# A nanobody interface with a PqqD family protein

## The starting pose

The starting design is a nanobody of 126 residues that rests its CDR2 and CDR3 loops against a strand and a neighbouring helix of its target, a PqqD family protein from Chloroflexota. All structures and binding outcomes described here are computed predictions, with no measurement behind them.

Target sequence: MTQHLERTYIRRRSDVASRIIEGEAIIVKIKTGENYSLNRVGALVWQMADGTHTLVDIVTAIMDRYDITVDQAQADLSELVSELEREQLVEVGEAPLHS

Starting design: DVQLVESGGGLVQAGGSLRLSCAASGFTFGTAIMYWGRQAPGKGREWVSGISRFGSFTAYASSVKGRFTISRDNAKNTLYLQMNNLKPEDTALYYCVKPSPDDDSLYLKDEDFAYWGQGTQVTVSS

The two are predicted to dock like this:
Amino acid sequence: MTQHLERTYIRRRSDVASRIIEGEAIIVKIKTGENYSLNRVGALVWQMADGTHTLVDIVTAIMDRYDITVDQAQADLSELVSELEREQLVEVGEAPLHS
Amino acid sequence: DVQLVESGGGLVQAGGSLRLSCAASGFTFGTAIMYWGRQAPGKGREWVSGISRFGSFTAYASSVKGRFTISRDNAKNTLYLQMNNLKPEDTALYYCVKPSPDDDSLYLKDEDFAYWGQGTQVTVSS
Repeated sequence: MTQHLERTYIRRRSDVASRIIEGEAIIVKIKTGENYSLNRVGALVWQMADGTHTLVDIVTAIMDRYDITVDQAQADLSELVSELEREQLVEVGEAPLHS
Repeated sequence: DVQLVESGGGLVQAGGSLRLSCAASGFTFGTAIMYWGRQAPGKGREWVSGISRFGSFTAYASSVKGRFTISRDNAKNTLYLQMNNLKPEDTALYYCVKPSPDDDSLYLKDEDFAYWGQGTQVTVSS
């Protein structure tokens, strides 16, 4: 298993467009028109997906705003990151990601 | 055995709304990505919408985006589709769909290996 939260970074891909509306994210792949929606917690993750935050940073942000356990936040985050990567909406790396 | 039982279909005027339900059993519902699909008369089956196992991440076919809302209640093992502003082209048999174990995307890829319910008929008149 490759999820080392303290050195895993995520970055929104440049070929998607997105907008935050009332704390929720709307995401569209520019070339295909495929669309996705994220609820408030997912939108927080999306906003922090700029290549400069580790997954530990993101777990901390989730726990600062929502009343959930660290185990629940880690599990939910790991699942969401896997889903976003599978849909080709983010890049994942083990060092800060720069353009 | 996987069982998916759809309900809530019917006849509705264009511009109207319907809410579909799907009762799921025979698997651990809360650990599965779920979809709605449909089949219009004389056409093949079409993926309509997908939802992540916890409901936080959703996707829609472009033809229904902004009009349909997928949701789930894991405590009740139930999947929902709220359909608003219905159009005659939405007329179809609507199916609750569970992916094959190898399909893990919100966009249904392996429809032939997925589990489809018996469907509920939606008819939109002009």

Residues are numbered sequentially along each chain, without an antibody numbering scheme. The binder pairs with the target strand through backbone hydrogen bonds, from its Ser56 to target Asn39 and from its Thr58 to target Ser37. Between them, binder Phe57 lies in a largely hydrophobic patch that includes target Tyr36, Leu38, Leu80, Leu84 and Leu89. Framework residues Tyr60 and Lys65 meet target Asn35.

Along the helix, binder Arg53 and Asp104 form salt bridges with target Glu79 and Arg86, respectively, while binder Ser105 and the backbone of Leu106 hydrogen-bond to target Glu87. Each mutant is compared with the baseline, the best design up to that point.

## The target strand and the acidic face of the helix

With Y107I in place, the binder is predicted to underperform the baseline. In CDR3, Tyr107 lies against target Glu34 and Tyr36 and hydrogen-bonds to the backbone of Asn35. Isoleucine keeps only the Tyr36 contact. Its shorter reach and lack of a hydroxyl probably account for the loss, and tyrosine stays.

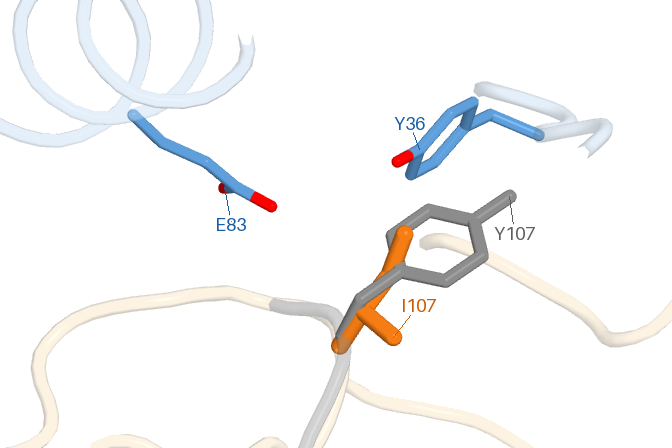
Y107I near target Tyr36 and Glu83, with the old binder laid onto the new pose, the old side chain gray, the new one orange and target residues blue. Throughout, dashed lines are the polar contacts of just the one model drawn; the text follows the consensus of the predictions, so the two can differ.

For F54L, predicted binding goes up sharply. Phe54 in CDR2 only grazes target Asp76, whereas leucine settles against both Asp76 and Glu79, and binder Lys65 gains a hydrogen bond to target Asn35. A smaller, branched side chain may fit this helical surface better than a rigid ring, since even acidic residues offer carbon atoms for packing. This mutant becomes the baseline.

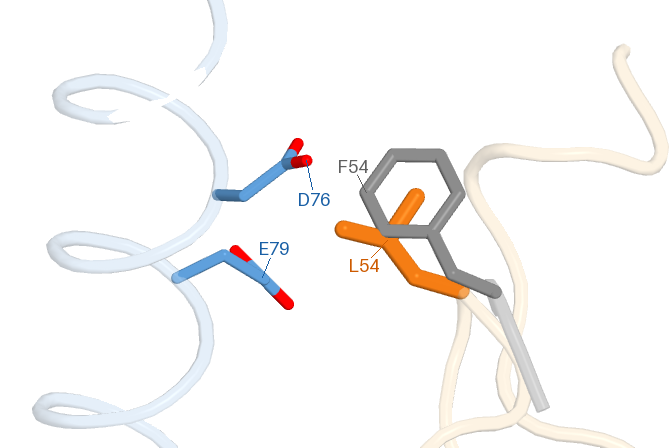
F54L beside target Asp76 and Glu79.

The computed result for S56R is weaker binding to the target. Arginine preserves the backbone bond that serine makes with target Asn39, and adds contact with Asn39 and Val41 and a salt bridge to Asp76. These apparent gains do not explain the decline, although ordering and desolvating a long, charged side chain can cost more than its contacts return. The baseline keeps Ser56.

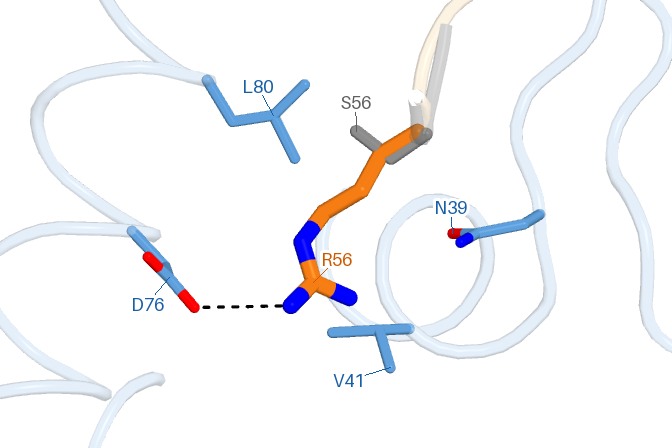
S56R among target Asn39, Val41, Asp76 and Leu80.

## Around target Tyr36 and Glu87

Owing to S105K, the modelled complex weakens greatly. Binder Ser105 hydrogen-bonds to target Glu87, and lysine might seem a natural partner for that acid, but the mutant has no reliable pose. One possibility is that the added positive charge sits badly near target Arg86. The mutation is dropped.

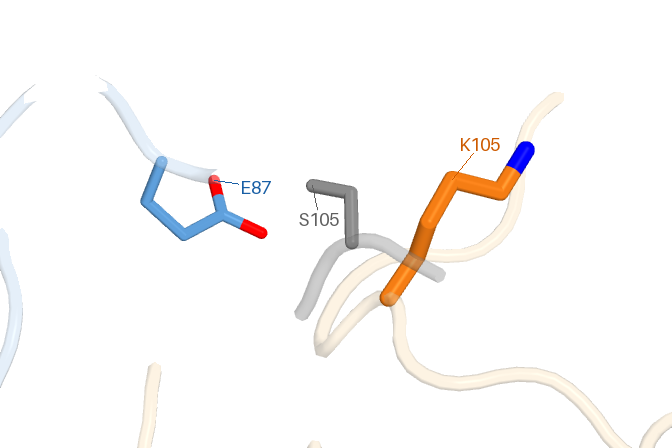
S105K next to target Glu87.

The Y107N substitution greatly reduces predicted affinity for the target. Tyrosine's contacts with target Glu34, Asn35 and Tyr36 give way to a placement too uncertain to interpret. Asparagine can form hydrogen bonds, but it probably lacks the reach and nonpolar surface needed along this strand, and it is not retained.

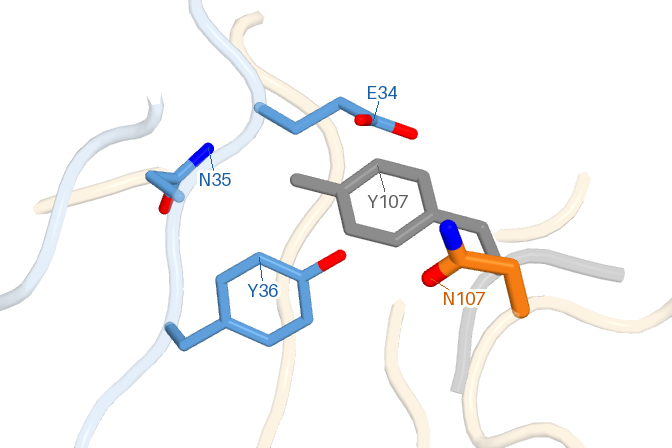
Y107N beside target Glu34, Asn35 and Tyr36.

With L106W in place, the binder is expected to fall far below the baseline. Binder Leu106 rests on target Tyr36 while its backbone bonds to Glu87. The mutant cannot be placed with confidence, so it is only an inference that the bulky indole crowds this junction of strand and helix. Leucine remains.

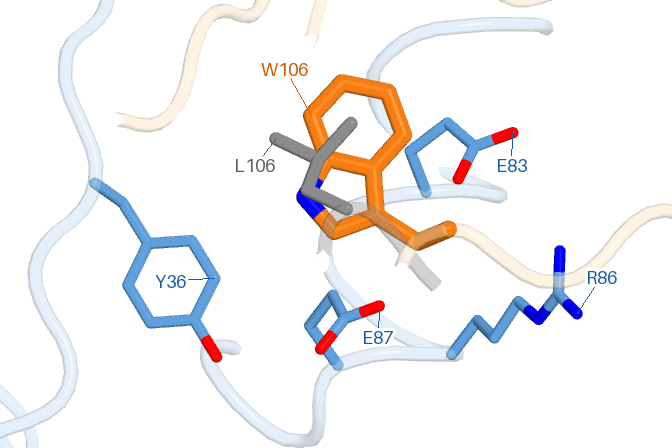
L106W among target Tyr36, Glu83, Arg86 and Glu87.

For A59Y, predicted binding goes down steeply. Binder Ala59 lightly brushes target Asn35 and Tyr36, next to the paired backbones, and the tyrosine mutant yields no dependable pose. There may be little room for more than a methyl group where the chains run so close together. Alanine is kept.

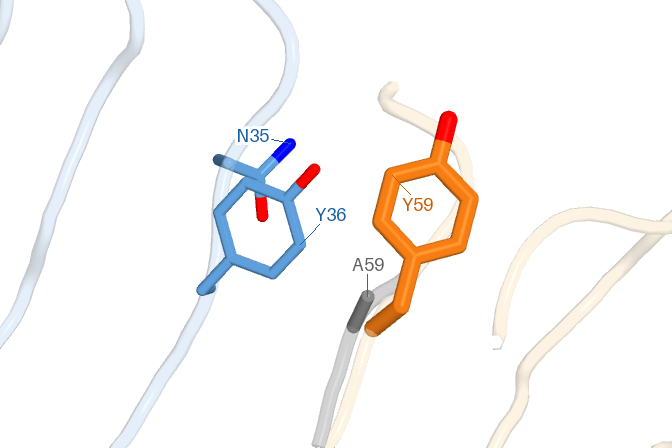
A59Y near target Asn35 and Tyr36, with the mutant laid onto the earlier design's pose.

The computed result for Y107S is much weaker binding. Serine retains a hydroxyl but lacks the ring that lies on target Glu34 and Tyr36 and carries that group to the Asn35 backbone. No trustworthy pose emerges, and the mutation is discarded. Since isoleucine costs less than either serine or asparagine, nonpolar bulk appears to matter more here than a polar group alone.

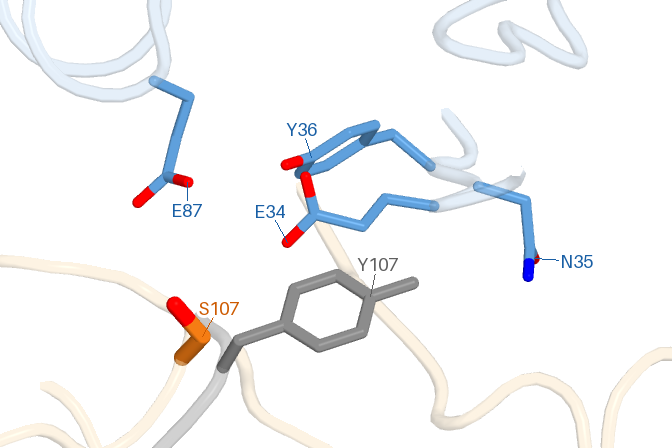
Y107S with target Glu34, Asn35, Tyr36 and Glu87.

Owing to S52F, S105A and Y107P together, the modelled complex weakens severely. The binder exchanges a small residue at the edge of target Glu83 for a large ring, loses the hydroxyl that bonds to target Glu87, and replaces the tyrosine on the strand with a proline that constrains CDR3. Any of these could be harmful, but the pose is uncertain and their effects cannot be separated. None is carried forward.

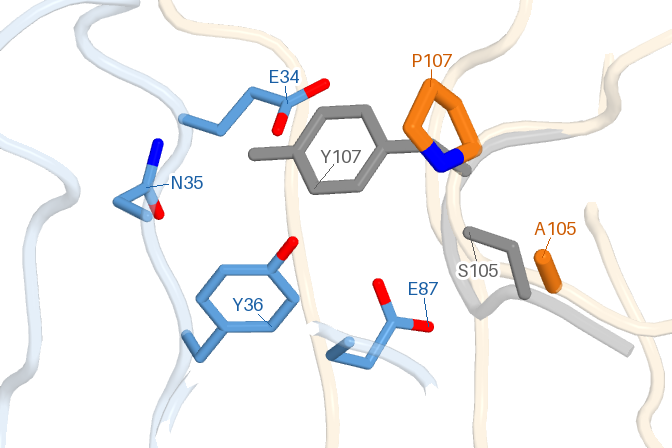
Y107P and S105A near target Glu34, Asn35, Tyr36 and Glu87, with the mutant laid onto the earlier design's pose.

## CDR2 between helix and strand

With L54R, S56T and T58I in place, the binder is predicted to underperform the baseline. Arg54 keeps leucine's contacts with target Asp76 and Glu79 and adds salt bridges to both. Thr56 adds packing against target Asn39, and the backbone bonds from binder positions 56 and 58 persist. The contacts offer no clear cause for the loss, and the set is rejected with no single mutation to blame. As with S56R, new salt bridges do not guarantee an improvement.

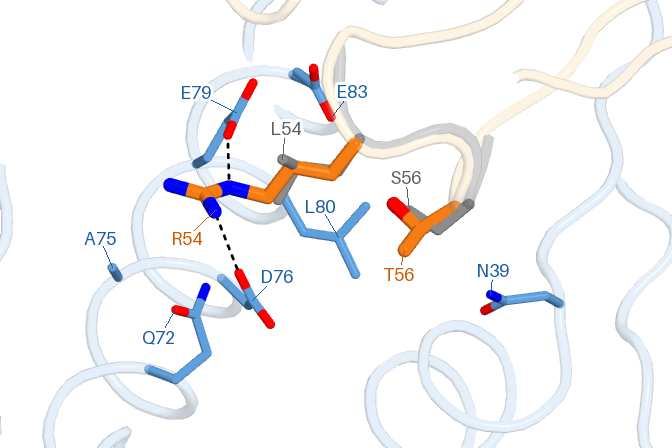
S56T and L54R with target Asn39, Asp76, Glu79 and neighbouring residues.

For R53Y, predicted binding goes down markedly. In the baseline, binder Arg53 forms salt bridges with target Glu79 and Glu83, despite lying near the like charge of Arg86. Tyrosine merely leans on Glu79, and a new backbone hydrogen bond from binder Asp104 to target Arg86 does not compensate. A positive charge seems important at this position, so arginine stays.

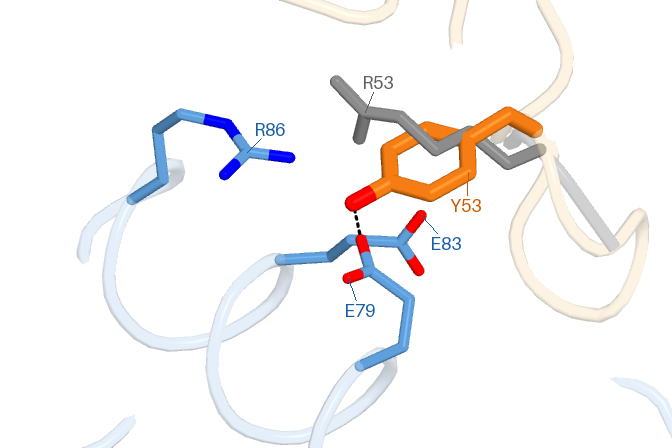
R53Y facing target Glu79, Glu83 and Arg86.

The computed result for F57L is tighter binding to the target. Phenylalanine touches target Tyr36, Leu38, Glu83, Leu84, Glu87 and Leu89, whereas leucine confines itself to Tyr36, Leu38 and Leu84. Binder Ser52 also gains a hydrogen bond to target Glu83. The smaller side chain may satisfy the hydrophobic centre of the patch while letting the loop sit more comfortably against the helix. F57L joins F54L in the baseline.

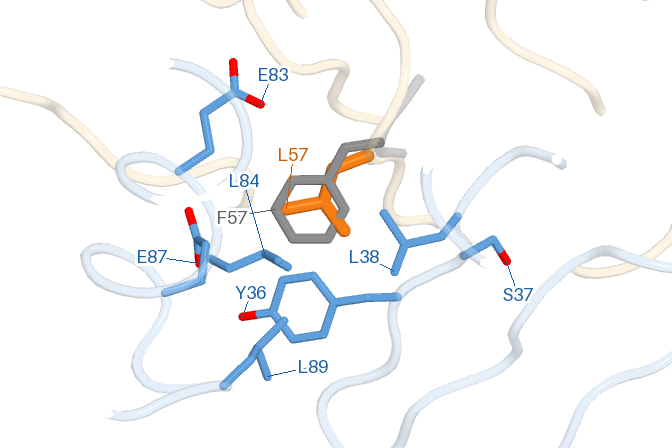
F57L amid target Tyr36, Ser37, Leu38, Glu83, Leu84, Glu87 and Leu89.

After S56H, the modelled complex stays about as strong as before. Histidine keeps serine's backbone bond to target Asn39, adds a further hydrogen bond to that residue, and lies against Asn39 and Val41. Binder Arg53 also picks up a salt bridge to target Glu83. The added contacts bring no evident net benefit, perhaps because burying polar groups has its own cost, and the baseline is unchanged.

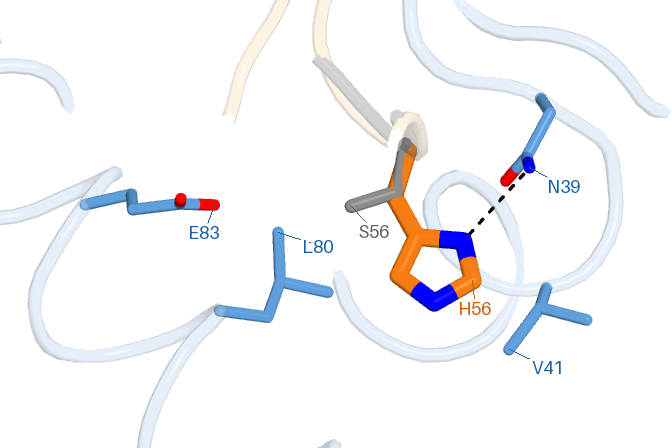
S56H with target Asn39, Val41, Leu80 and Glu83.

## Both loops along the helix

The L106R substitution strongly reduces predicted affinity. In this baseline, binder Leu106 lies against target Glu87 and bonds to it through the backbone, whereas the arginine mutant has no well-defined pose. A nearby acid is evidently not enough to make a positive charge welcome. Taken with L106W, this suggests a preference for a moderately sized aliphatic side chain, and leucine is retained.

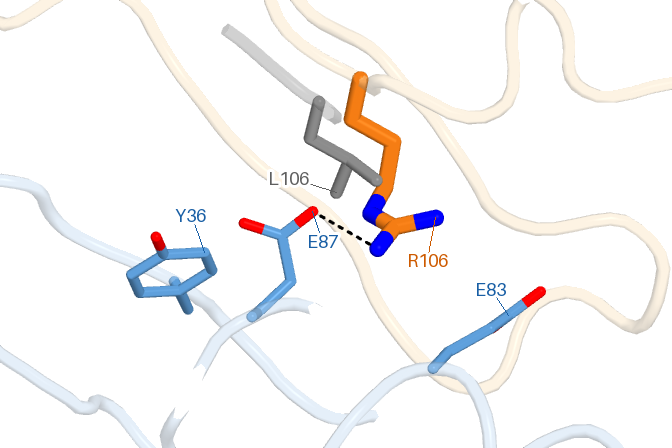
L106R near target Tyr36, Glu83 and Glu87.

With S52G, S56H and Y107I in place, the binder is predicted to outperform the baseline. Gly52 gives up serine's hydrogen bond to target Glu83 and scarcely reaches it. His56 adds a hydrogen bond to target Asn39 and nestles against Asn39, Val41 and now Leu80, while Ile107 retains only tyrosine's contact with target Glu34. Elsewhere, binder Leu57 meets target Glu83, and binder Tyr60 pairs backbone to backbone with target Asn35.

All three mutations are carried forward. On earlier baselines S56H alone is neutral and Y107I alone is harmful, so their effects may depend on context. Glycine could let CDR2 settle differently against the target, but S52G is never tested alone and the gain belongs to the combination.

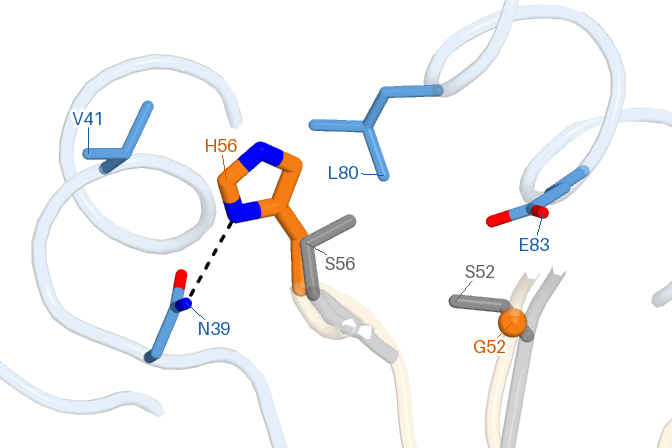
S56H and S52G with target Asn39, Val41, Leu80 and Glu83.

For S105Y, predicted binding stays roughly where it is. Binder Ser105 now makes only glancing contact with target Glu87, while tyrosine extends across Arg86 and Glu87. Tolerance of this large, neutral residue hints that S105K suffers from charge more than size, although the two baselines differ. Serine is kept.

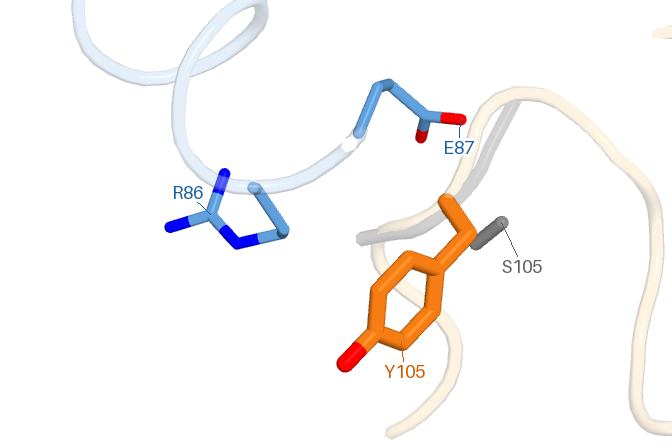
S105Y beside target Arg86 and Glu87.

The computed result for R53K is essentially unaltered binding. Lysine reproduces arginine's packing and salt bridge with target Glu79, along with its backbone hydrogen bond to Glu83. Set against R53Y, this supports the inference that positive charge matters more than the particular group bearing it. The baseline retains Arg53.

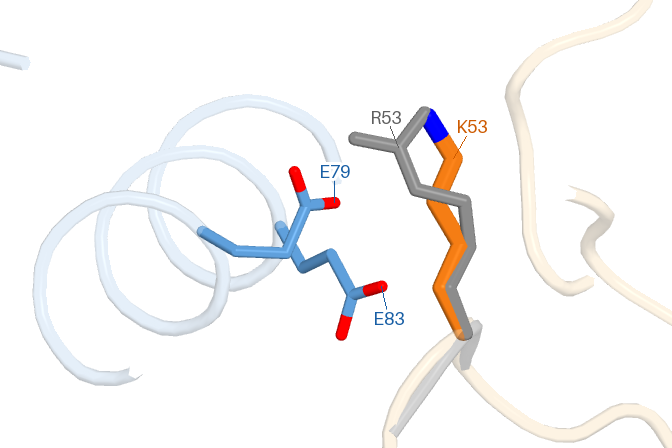
R53K facing target Glu79 and Glu83.

## The interface as a whole

The best design carries S52G, F54L, S56H, F57L and Y107I. It is predicted to bind far better than the starting design, and its interface is modelled with confidence.

Final design: DVQLVESGGGLVQAGGSLRLSCAASGFTFGTAIMYWGRQAPGKGREWVSGIGRLGHLTAYASSVKGRFTISRDNAKNTLYLQMNNLKPEDTALYYCVKPSPDDDSLILKDEDFAYWGQGTQVTVSS

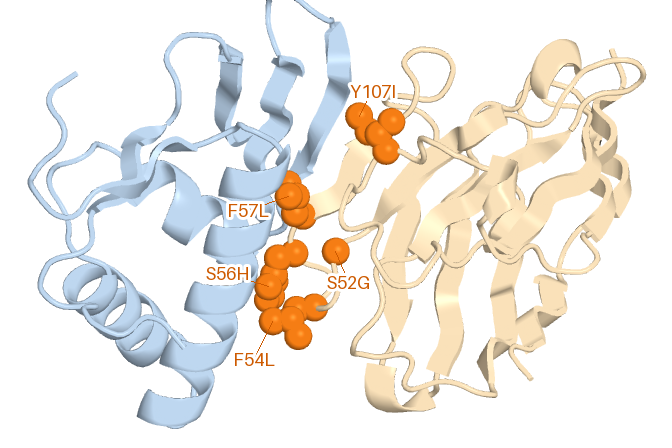
The final complex, with the target pale blue, the binder pale orange and side chains that differ from the start shown as orange spheres.

The predictions favor a binder whose backbone at positions 56, 58 and 60 pairs with target Asn39, Ser37 and Asn35, with a small residue at position 59. They prefer leucine to phenylalanine both at position 54, against target Asp76 and Glu79, and at position 57, in the patch formed by target Tyr36, Leu38 and Leu84. Binder position 53 does best with arginine or lysine facing target Glu79.

In CDR3, the favored arrangement keeps Asp104 opposite target Arg86, although that residue is never varied, and has a neutral residue at 105 and leucine at 106 beside target Glu87. Position 107 appears to need substantial nonpolar surface, supplied by tyrosine or, in company with Gly52 and His56, by isoleucine. The predictions disfavor tyrosine at 53 or 59, lysine at 105, tryptophan or arginine at 106, and small polar residues at 107. They also give no support to adding arginines simply because the target surface is acidic, since every mutant that introduces one is predicted to bind less well.